The surface that this nanobody covered was formed by several helices, rich in aromatic and aliphatic side chains, and the loops beside them. It belonged to an S-adenosyl-L-methionine-dependent methyltransferase from Cyanophyceae, shown here as what may be a single domain. All structures and binding effects below came from computation, and none was measured.

Target sequence: MIRSPEQFVYYSAYLMAAIRAQETERRDRLFSDPFAAQLAGKEAMALLDKQVTSQDKDFVAIRTRMFDDLVLKHAPAIKQVVILASGMDTRAFRLSLPKDLQLYEIDYEEILDAKNAILAEVSPKCQRHAIAADLTKLWTPRLFAAGYDSHSPSIWLLEGLLMYLNETDAHTLLQTVSRMTAPGSQIGLDLVNRKAAIDNDPYRAYFRSGVDIPEVVLSDYGWTTKVFQPGDEGASFGRCKTPPPPRDNPDISRAFIVHATKES

Starting nanobody: QVQLQESGGGLVQPGGSLRLSCAASGSLDSFIFVGWYRQDPGKGRELVALIFSIDITDYAGSVKGRFTISRDNAKNTVYLEMSSLKPEDTAVYYCNAGRFGFLFLLEHFWGQGTQVTVSS

Predicted structure:
């Protein structure tokens, strides 16, 4: 048995911070994260180029930028942001957000405590709430107790999350989010297709679910979507020169980056 | 091409000790983890121990306290120190390494296996 899906996901959060730190040092950077290097730590920074390809670094940079843009576009009017499985995310500290914006980060206690300790001397740009919870269990009472208002529009980020849940848990999470999200709300999420989920399993899948047609799946939860692959217009930023593979070929592993609006 | 070569298996008495070695053809730093699995005839491979890049270790409950995984980056080698060996530890032991491939899919590499036999 692979003992430690949590330890793998825990380590990957430090690598994601290392990718953002390396992006920040580029002249053509898509975003700036001045906290990422400290969160990543020296070991993850030293291992980054040995463990992650430039293509995958570009994918993470593109995804980060697209969700930054989604939040920044809507946050002046929408006063609530929810980040599920936030990991080493720093948006509460680095984005130019309204000071009265309520931002809720939900993850396991260990990762939130590690981030809070490292950033103890840094003030958030908004009203940040770090909420320890397991997203495969009952988590919503903690979000409501922190002040989340399901009758007001909100912005949701599900970044690097859904593919790590089995199909049942992924759909339960999407249904739960849909039921507590007012019309006009925004969601940013990424997915892998079914091929990518299948290819990942010699003994235990790290990617546990995939979706071939995000538009259809998300419309069942009340979302009108704009779906991108890296390299699409709006999802390249000059960093992905190869056109994305055709959507109708199920035998090519792919990722989707999704922006969506809650209709009703 | 990543190659993993196990050595150190053999026949040992109950209560004895063995040291397994897994030599990698390239740098251990490219792997997210390296570890050991074992297999009884006709069964699937089960985890014995893993060591991650930042020296986090994980052990199967049946070997905890008796086995120690470690690595030597200068030699590109991972070790499994096995002590207090029992007949139920008899198996083929495989070195395993995982690294990121395209889209962060985990790519696994396997050694050819080394037999450990604990006979009473």
């Amino acid at each position: 048995m692979i003992r430690s899906p949590e330890q793998f996901v825990y380590y990957s959060a430090y690598l994601m911070a290392a990718i953002r730190a390396q992006e920040t040092e580029r002249r053509d950077r898509l975003f700036s994260d001045p906290f990422a290097a400290q969160l990543a730590g020296k070991e993850a920074m030293a291992l980054l180029d040995k463990q992650v390809t430039s293509q995958d670094k570009d994918f993470v940079a593109i995804r980060t930028r697209m969700f930054d843009d989604l939040v920044l576009k809507h946050a002046p009017a929408i006063k609530q942001v929810v980040i599920l499985a936030s990991g080493m995310d720093t948006r509460a500290f680095r984005l130019s957000l309204p000071k009265d914006l309520q931002l809720y980060e939900i993850d396991y206690e260990e990762i939130l405590d590690a981030k809070n300790a490292i950033l103890a001397e840094v003030s958030p740009k908004c009203q940040r709430h770090a909420i320890a919870a397991d997203l495969t269990k009952l988590w919503t009472p903690r979000l409501f107790a922190a002040g989340y208002d399901s009758h007001s529009p909100s912005i949701w980020l599900l970044e690097g999350l859904l593919m790590y849940l089995n199909e049942t848990d992924a759909h339960t999470l999407l249904q739960t989010v849909s039921r507590m999200t007012a019309p006009g709300s925004q969601i940013g999420l990424d997915l892998v297709n079914r091929k990518a989920a299948i290819d990942n399993d010699p003994y235990r899948a790290y990617f546990r679910s995939g979706v071939d047609i995000p538009e259809v799946v998300l419309s069942d939860y009340g979302w009108t979507t704009k779906v991108f692959q890296p390299g699409d217009e709006g999802a390249s930023f000059g960093r992905c020169k190869t056109p994305p593979p055709p959507r109708d070929n199920p035998d090519i592993s792919r990722a989707f980056i999704v922006h969506a609006t809650k209709e009703s | 091409q990543v190659q993993l070569q196990e050595s150190g298996g053999g026949l040992v008495q109950p209560g004895g000790s063995l040291r397994l070695s897994c030599a990698a053809s390239g740098s251990l730093d490219s792997f997210i983890f390296v570890g050991w699995y074992r297999q009884d005839p006709g069964k699937g491979r089960e985890l014995v121990a893993l060591i991650f890049s930042i020296d986090i270790t994980d052990y199967a409950g049946s070997v905890k306290g008796r086995f120690t995984i470690s690595r030597d980056n200068a030699k590109n080698t991972v070790y499994l120190e096995m002590s207090s060996l029992k007949p139920e530890d008899t198996a083929v032991y495989y070195c395993n390494a995982g690294r990121f491939g395209f889209l962060f899919l985990l790519e696994h590499f396997w050694g050819q296996g080394t037999q450990v036999t604990v006979s009473s």

Residues are numbered sequentially along each chain, without an antibody numbering scheme. Each round made one substitution in the template, the best binder so far, and was judged against it.

The first round made S53Y in CDR2, where the binder's Ser53 lay against the target's Tyr11 and hydrogen-bonded to its Gln51. The substitution left a weaker predicted binder and was dropped. Tyrosine exchanged both contacts for one with target Leu47, and the binder's links to target Arg3 disappeared. The ring was probably too bulky for this site.

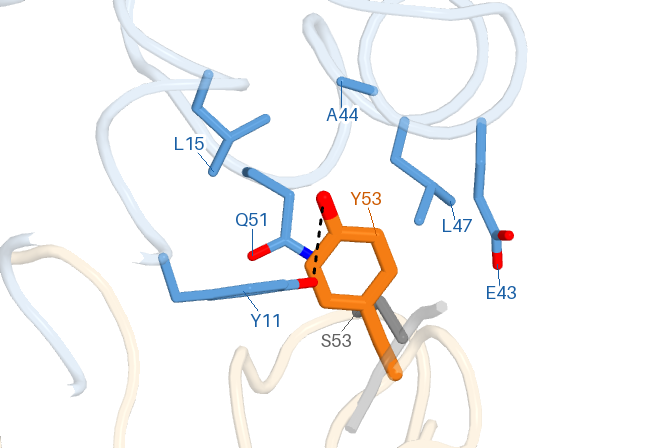
S53Y near target Tyr11, Leu47 and Gln51, with the old side chain gray, the new one orange and the target's residues blue. In every panel, a dashed line is a polar contact in that particular model; the text follows the consensus of the predictions, so the two can differ.

S53L replaced the same serine with a branched hydrocarbon. There was reason to expect weaker binding, so the template stood. Leucine only grazed the target's Leu47 and Gln51, and the Arg3 links were again absent. It seemed to add bulk without finding a snug fit.

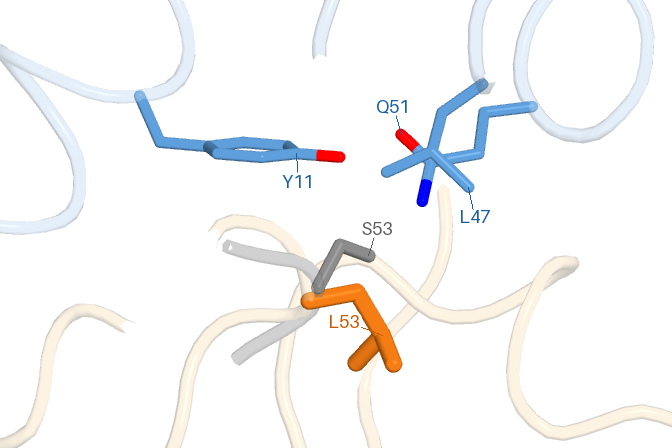
S53L beside target Tyr11, Leu47 and Gln51.

S53A removed just the hydroxyl with which that serine bonded to target Gln51. With it in place, predicted binding stayed about level, and serine was retained. Alanine rested on target Leu47, while binder Phe104 gained a contact with target Phe59. The Gln51 bond and the Arg3 links were lost here too, so their loss alone was unlikely to explain the results with larger residues.

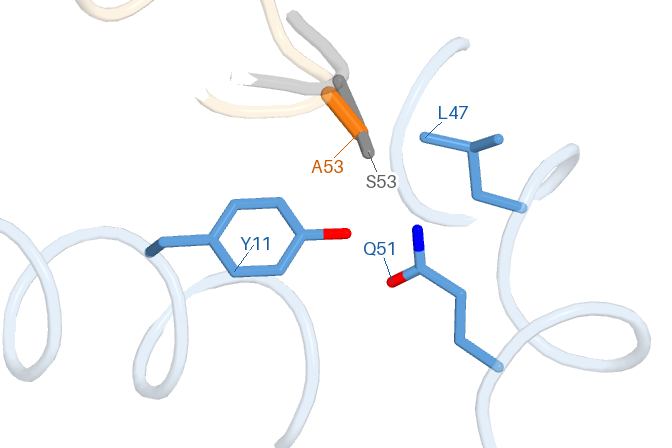
S53A with target Tyr11, Leu47 and Gln51.

The next round made F100Y in CDR3, adding a hydroxyl to a ring that touched the target's Phe8 and Leu15. The binder was expected to bind about as tightly, and the template was unchanged. Tyrosine kept Leu15 but left Phe8, and the whole binder shifted, gaining contacts with target Gln7 and Tyr203 while losing Arg3. These changes may have offset one another.

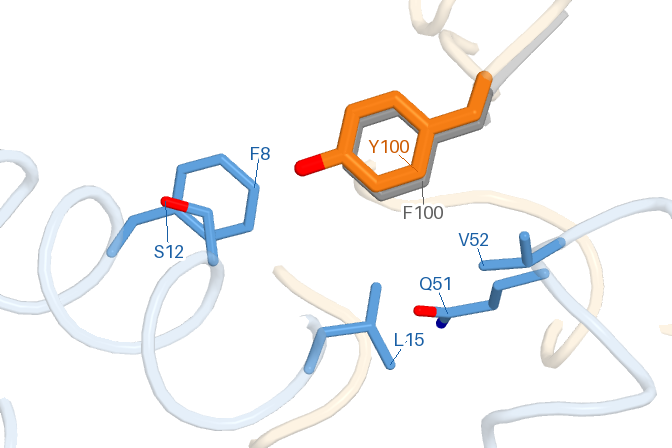
F100Y among target Phe8, Leu15, Gln51 and Val52.

S53G removed the side chain that met target Tyr11 and Gln51 altogether. It was predicted to help binding, and the variant became the template. Glycine itself made little contact, but the backbone of neighboring binder Ile54 now hydrogen-bonded to target Glu43, and CDR3 picked up target Gln55 and Phe59. Across the series, larger residues fared worse and the smallest fared best, suggesting that CDR2 needed room or backbone freedom to settle.

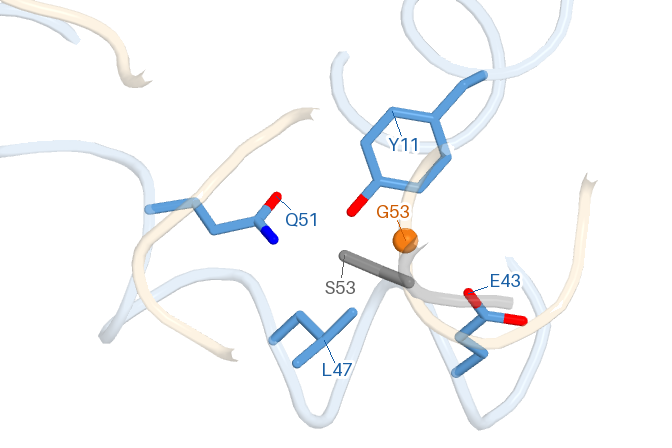
S53G near target Tyr11, Glu43, Leu47 and Gln51.

I56N put an amide where Ile56, also in CDR2, leaned on the target's Tyr11. It left a binder modelled as weaker and was discarded. Asparagine hydrogen-bonded to target Glu43, but the Tyr11 contact went, as did those of binder Phe52 and Asp58 with target Gln7. A hydrogen bond, which must compete with water, was probably poor compensation for nonpolar packing.

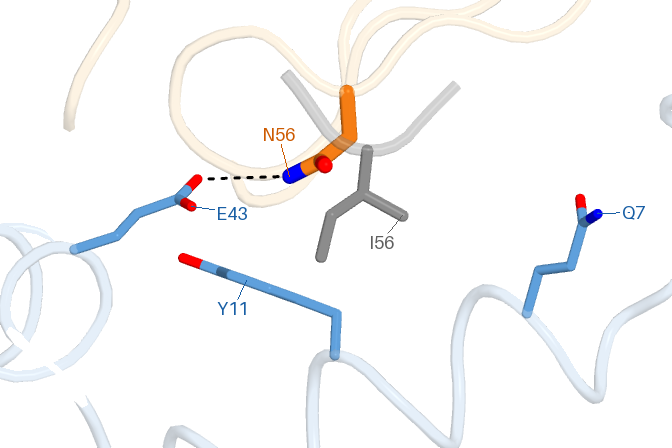
I56N with target Gln7, Tyr11 and Glu43.

I32S altered CDR1, where Ile32 nestled among the target's Phe8, Tyr11 and Gln51. There was reason to expect far weaker binding, and isoleucine stayed. The variant could not be placed reliably on the target, so no new contacts could be read. Small, polar serine presumably left the two aromatic rings without a hydrophobic partner.

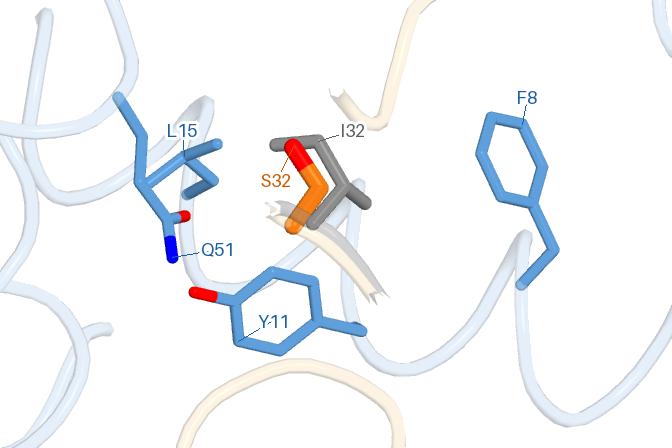
I32S, laid onto the template's pose, with target Phe8, Tyr11, Leu15 and Gln51.

I54G removed a CDR2 side chain that lay against target Glu43. With it in place, predicted binding fell, and it was not kept. The backbone hydrogen bond to Glu43 survived, but the packing was gone, and binder Trp110 lost its hold on target Asp201. Unlike position 53, this position apparently benefited from having a side chain.

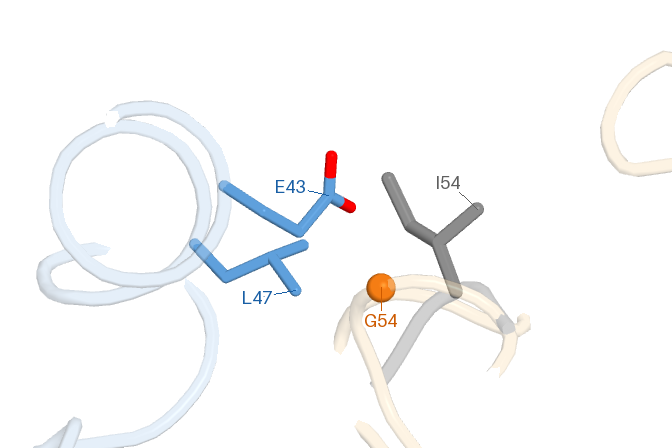
I54G beside target Glu43 and Leu47.

I32Q offered a longer polar residue in place of the isoleucine touching target Phe8, Tyr11 and Gln51. The binder was expected to bind far less tightly, and the template stood. Again no trustworthy binding arrangement emerged. Since polar residues of two sizes fared alike, the site probably required isoleucine's nonpolar character or branched shape.

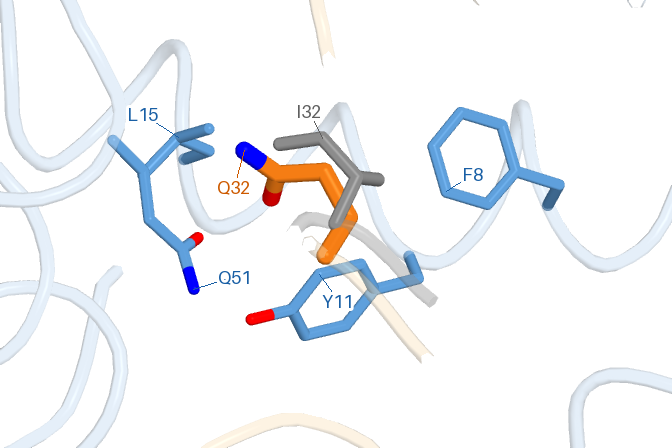
I32Q with target Phe8, Tyr11, Leu15 and Gln51.

D58E lengthened an acidic CDR2 side chain, which rested on target Gln7, by one methylene group. It was computed to help binding and joined S53G in the template. Glutamate kept Gln7 and formed a salt bridge with target Arg204, while binder His108 gained a hydrogen bond to target Asp201. The extra reach likely brought the same charge within range of a partner.

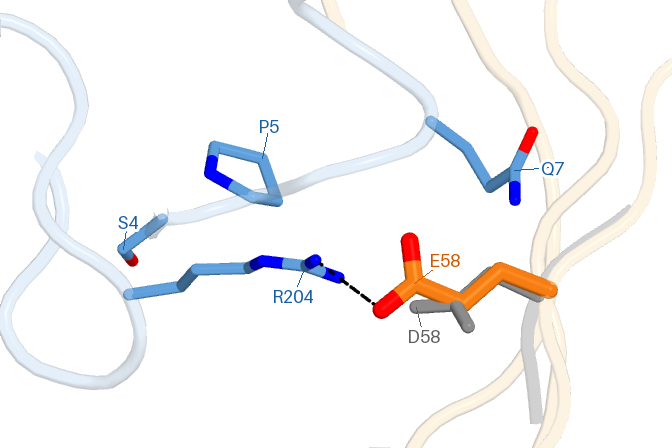
D58E near target Ser4, Pro5, Gln7 and Arg204.

L103Y changed a CDR3 leucine that lay along the target's Ser253, Arg254 and Ala255, its backbone bonded to target Asp56. It left a binder predicted to be about equally good and was not adopted. Tyrosine reached target Phe59, Met163 and Val192 and hydrogen-bonded to Arg63 and Asp190. However, the Glu58 salt bridge and the backbone bond from binder Phe104 to target Asp56 were lost, perhaps cancelling the gain.

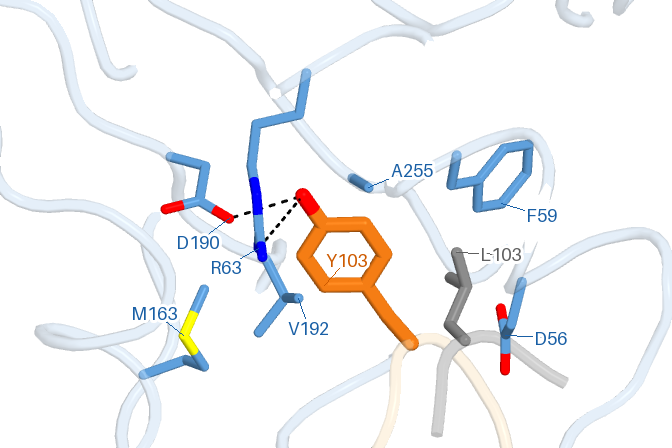
L103Y among target Phe59, Arg63, Met163, Asp190, Val192 and Ala255.

I54F enlarged the isoleucine that now touched target Glu43 and Leu47. There was reason to expect neither stronger nor weaker binding, and isoleucine was retained. The ring kept both contacts and added target Tyr11, Tyr14 and Ala44. Taken with the glycine result, this suggested that a hydrophobic side chain was useful here but that extra size bought little.

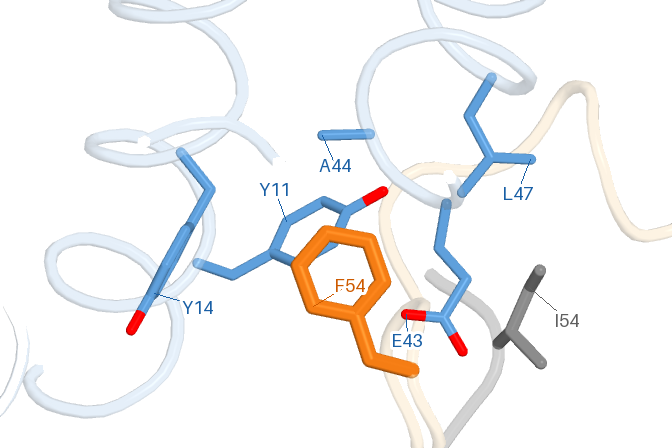
I54F with target Tyr11, Tyr14, Glu43, Ala44 and Leu47.

D29Y replaced a CDR1 aspartate that touched the target's Leu47, formed a salt bridge with Lys50 and bonded through its backbone to Gln51. With it in place, modelled binding fell, so aspartate stayed. Tyrosine preserved the packing and backbone bond but could not make the salt bridge, which pointed to the negative charge as the useful feature.

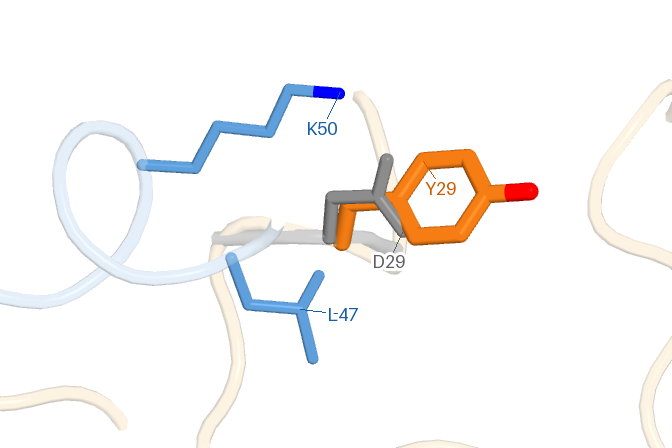
D29Y beside target Leu47 and Lys50.

F104Y added a hydroxyl to a CDR3 ring surrounded by the target's Met16, Val52, Asp56, Phe59 and Val60. The binder was expected to bind less tightly, and the substitution was rejected. Tyrosine hydrogen-bonded to target Arg63 and Asp190 but abandoned Val52, Asp56 and Val60, and the Glu58 salt bridge broke. Satisfying the hydroxyl seemed to draw the ring out of its largely nonpolar seat.

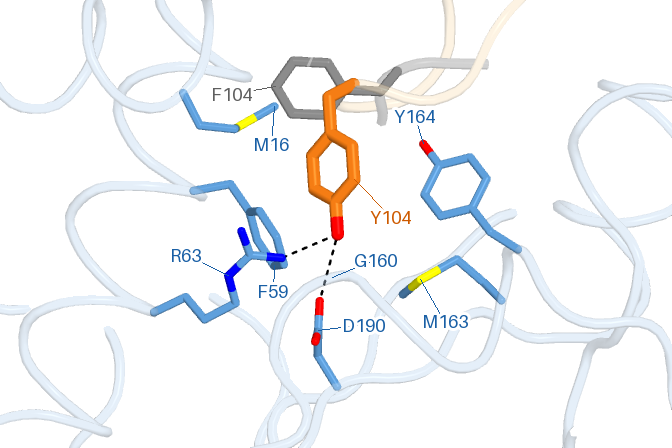
F104Y among target Met16, Phe59, Arg63, Tyr164 and Asp190.

F33V shrank a CDR1 residue whose ring lay on target Tyr206. It was predicted to hurt binding, and phenylalanine was kept. Valine scarcely reached Tyr206, and new contacts from binder Phe100 to target Leu15 and Val52 apparently did not make up for the lost aromatic pairing.

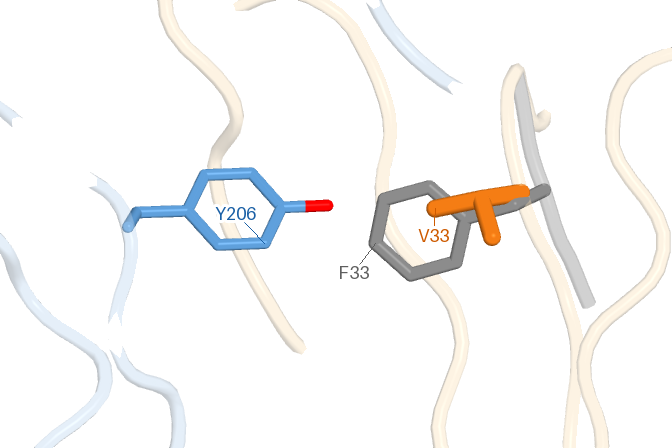
F33V beside target Tyr206.

The best design overall was S53G+D58E, which had a confidently modelled interface and was predicted to bind far better than the starting nanobody.

Final nanobody: QVQLQESGGGLVQPGGSLRLSCAASGSLDSFIFVGWYRQDPGKGRELVALIFGIDITEYAGSVKGRFTISRDNAKNTVYLEMSSLKPEDTAVYYCNAGRFGFLFLLEHFWGQGTQVTVSS

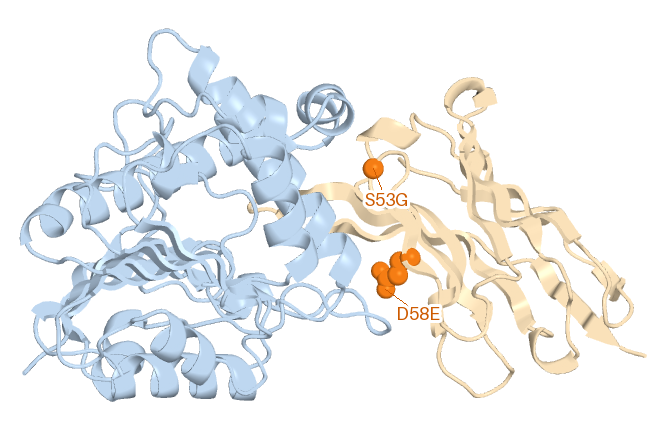
The final complex, with the target pale blue, the binder pale orange and the side chains that differ from the start as orange spheres.

Against this target, the predictions favored hydrophobic anchors supported by well-placed acids. Binder Ile32, against target Phe8 and Tyr11, was the most sensitive position tested. Phenylalanine suited binder position 104, in the pocket around target Met16 and Val60, and position 33, against target Tyr206. Binder positions 54 and 56 favored nonpolar side chains, whereas 53 did best as glycine. Binder Asp29 and Glu58 supplied charges to meet target Lys50 and Arg204. Tyrosine was tolerated at binder positions 100 and 103, without clear benefit. The predictions disfavored bulk at 53, polar replacements at 32, 56 and 104, trimming at 33 and 54, and loss of the charge at 29. New hydrogen bonds were no guarantee of predicted improvement when they came at the expense of existing packing.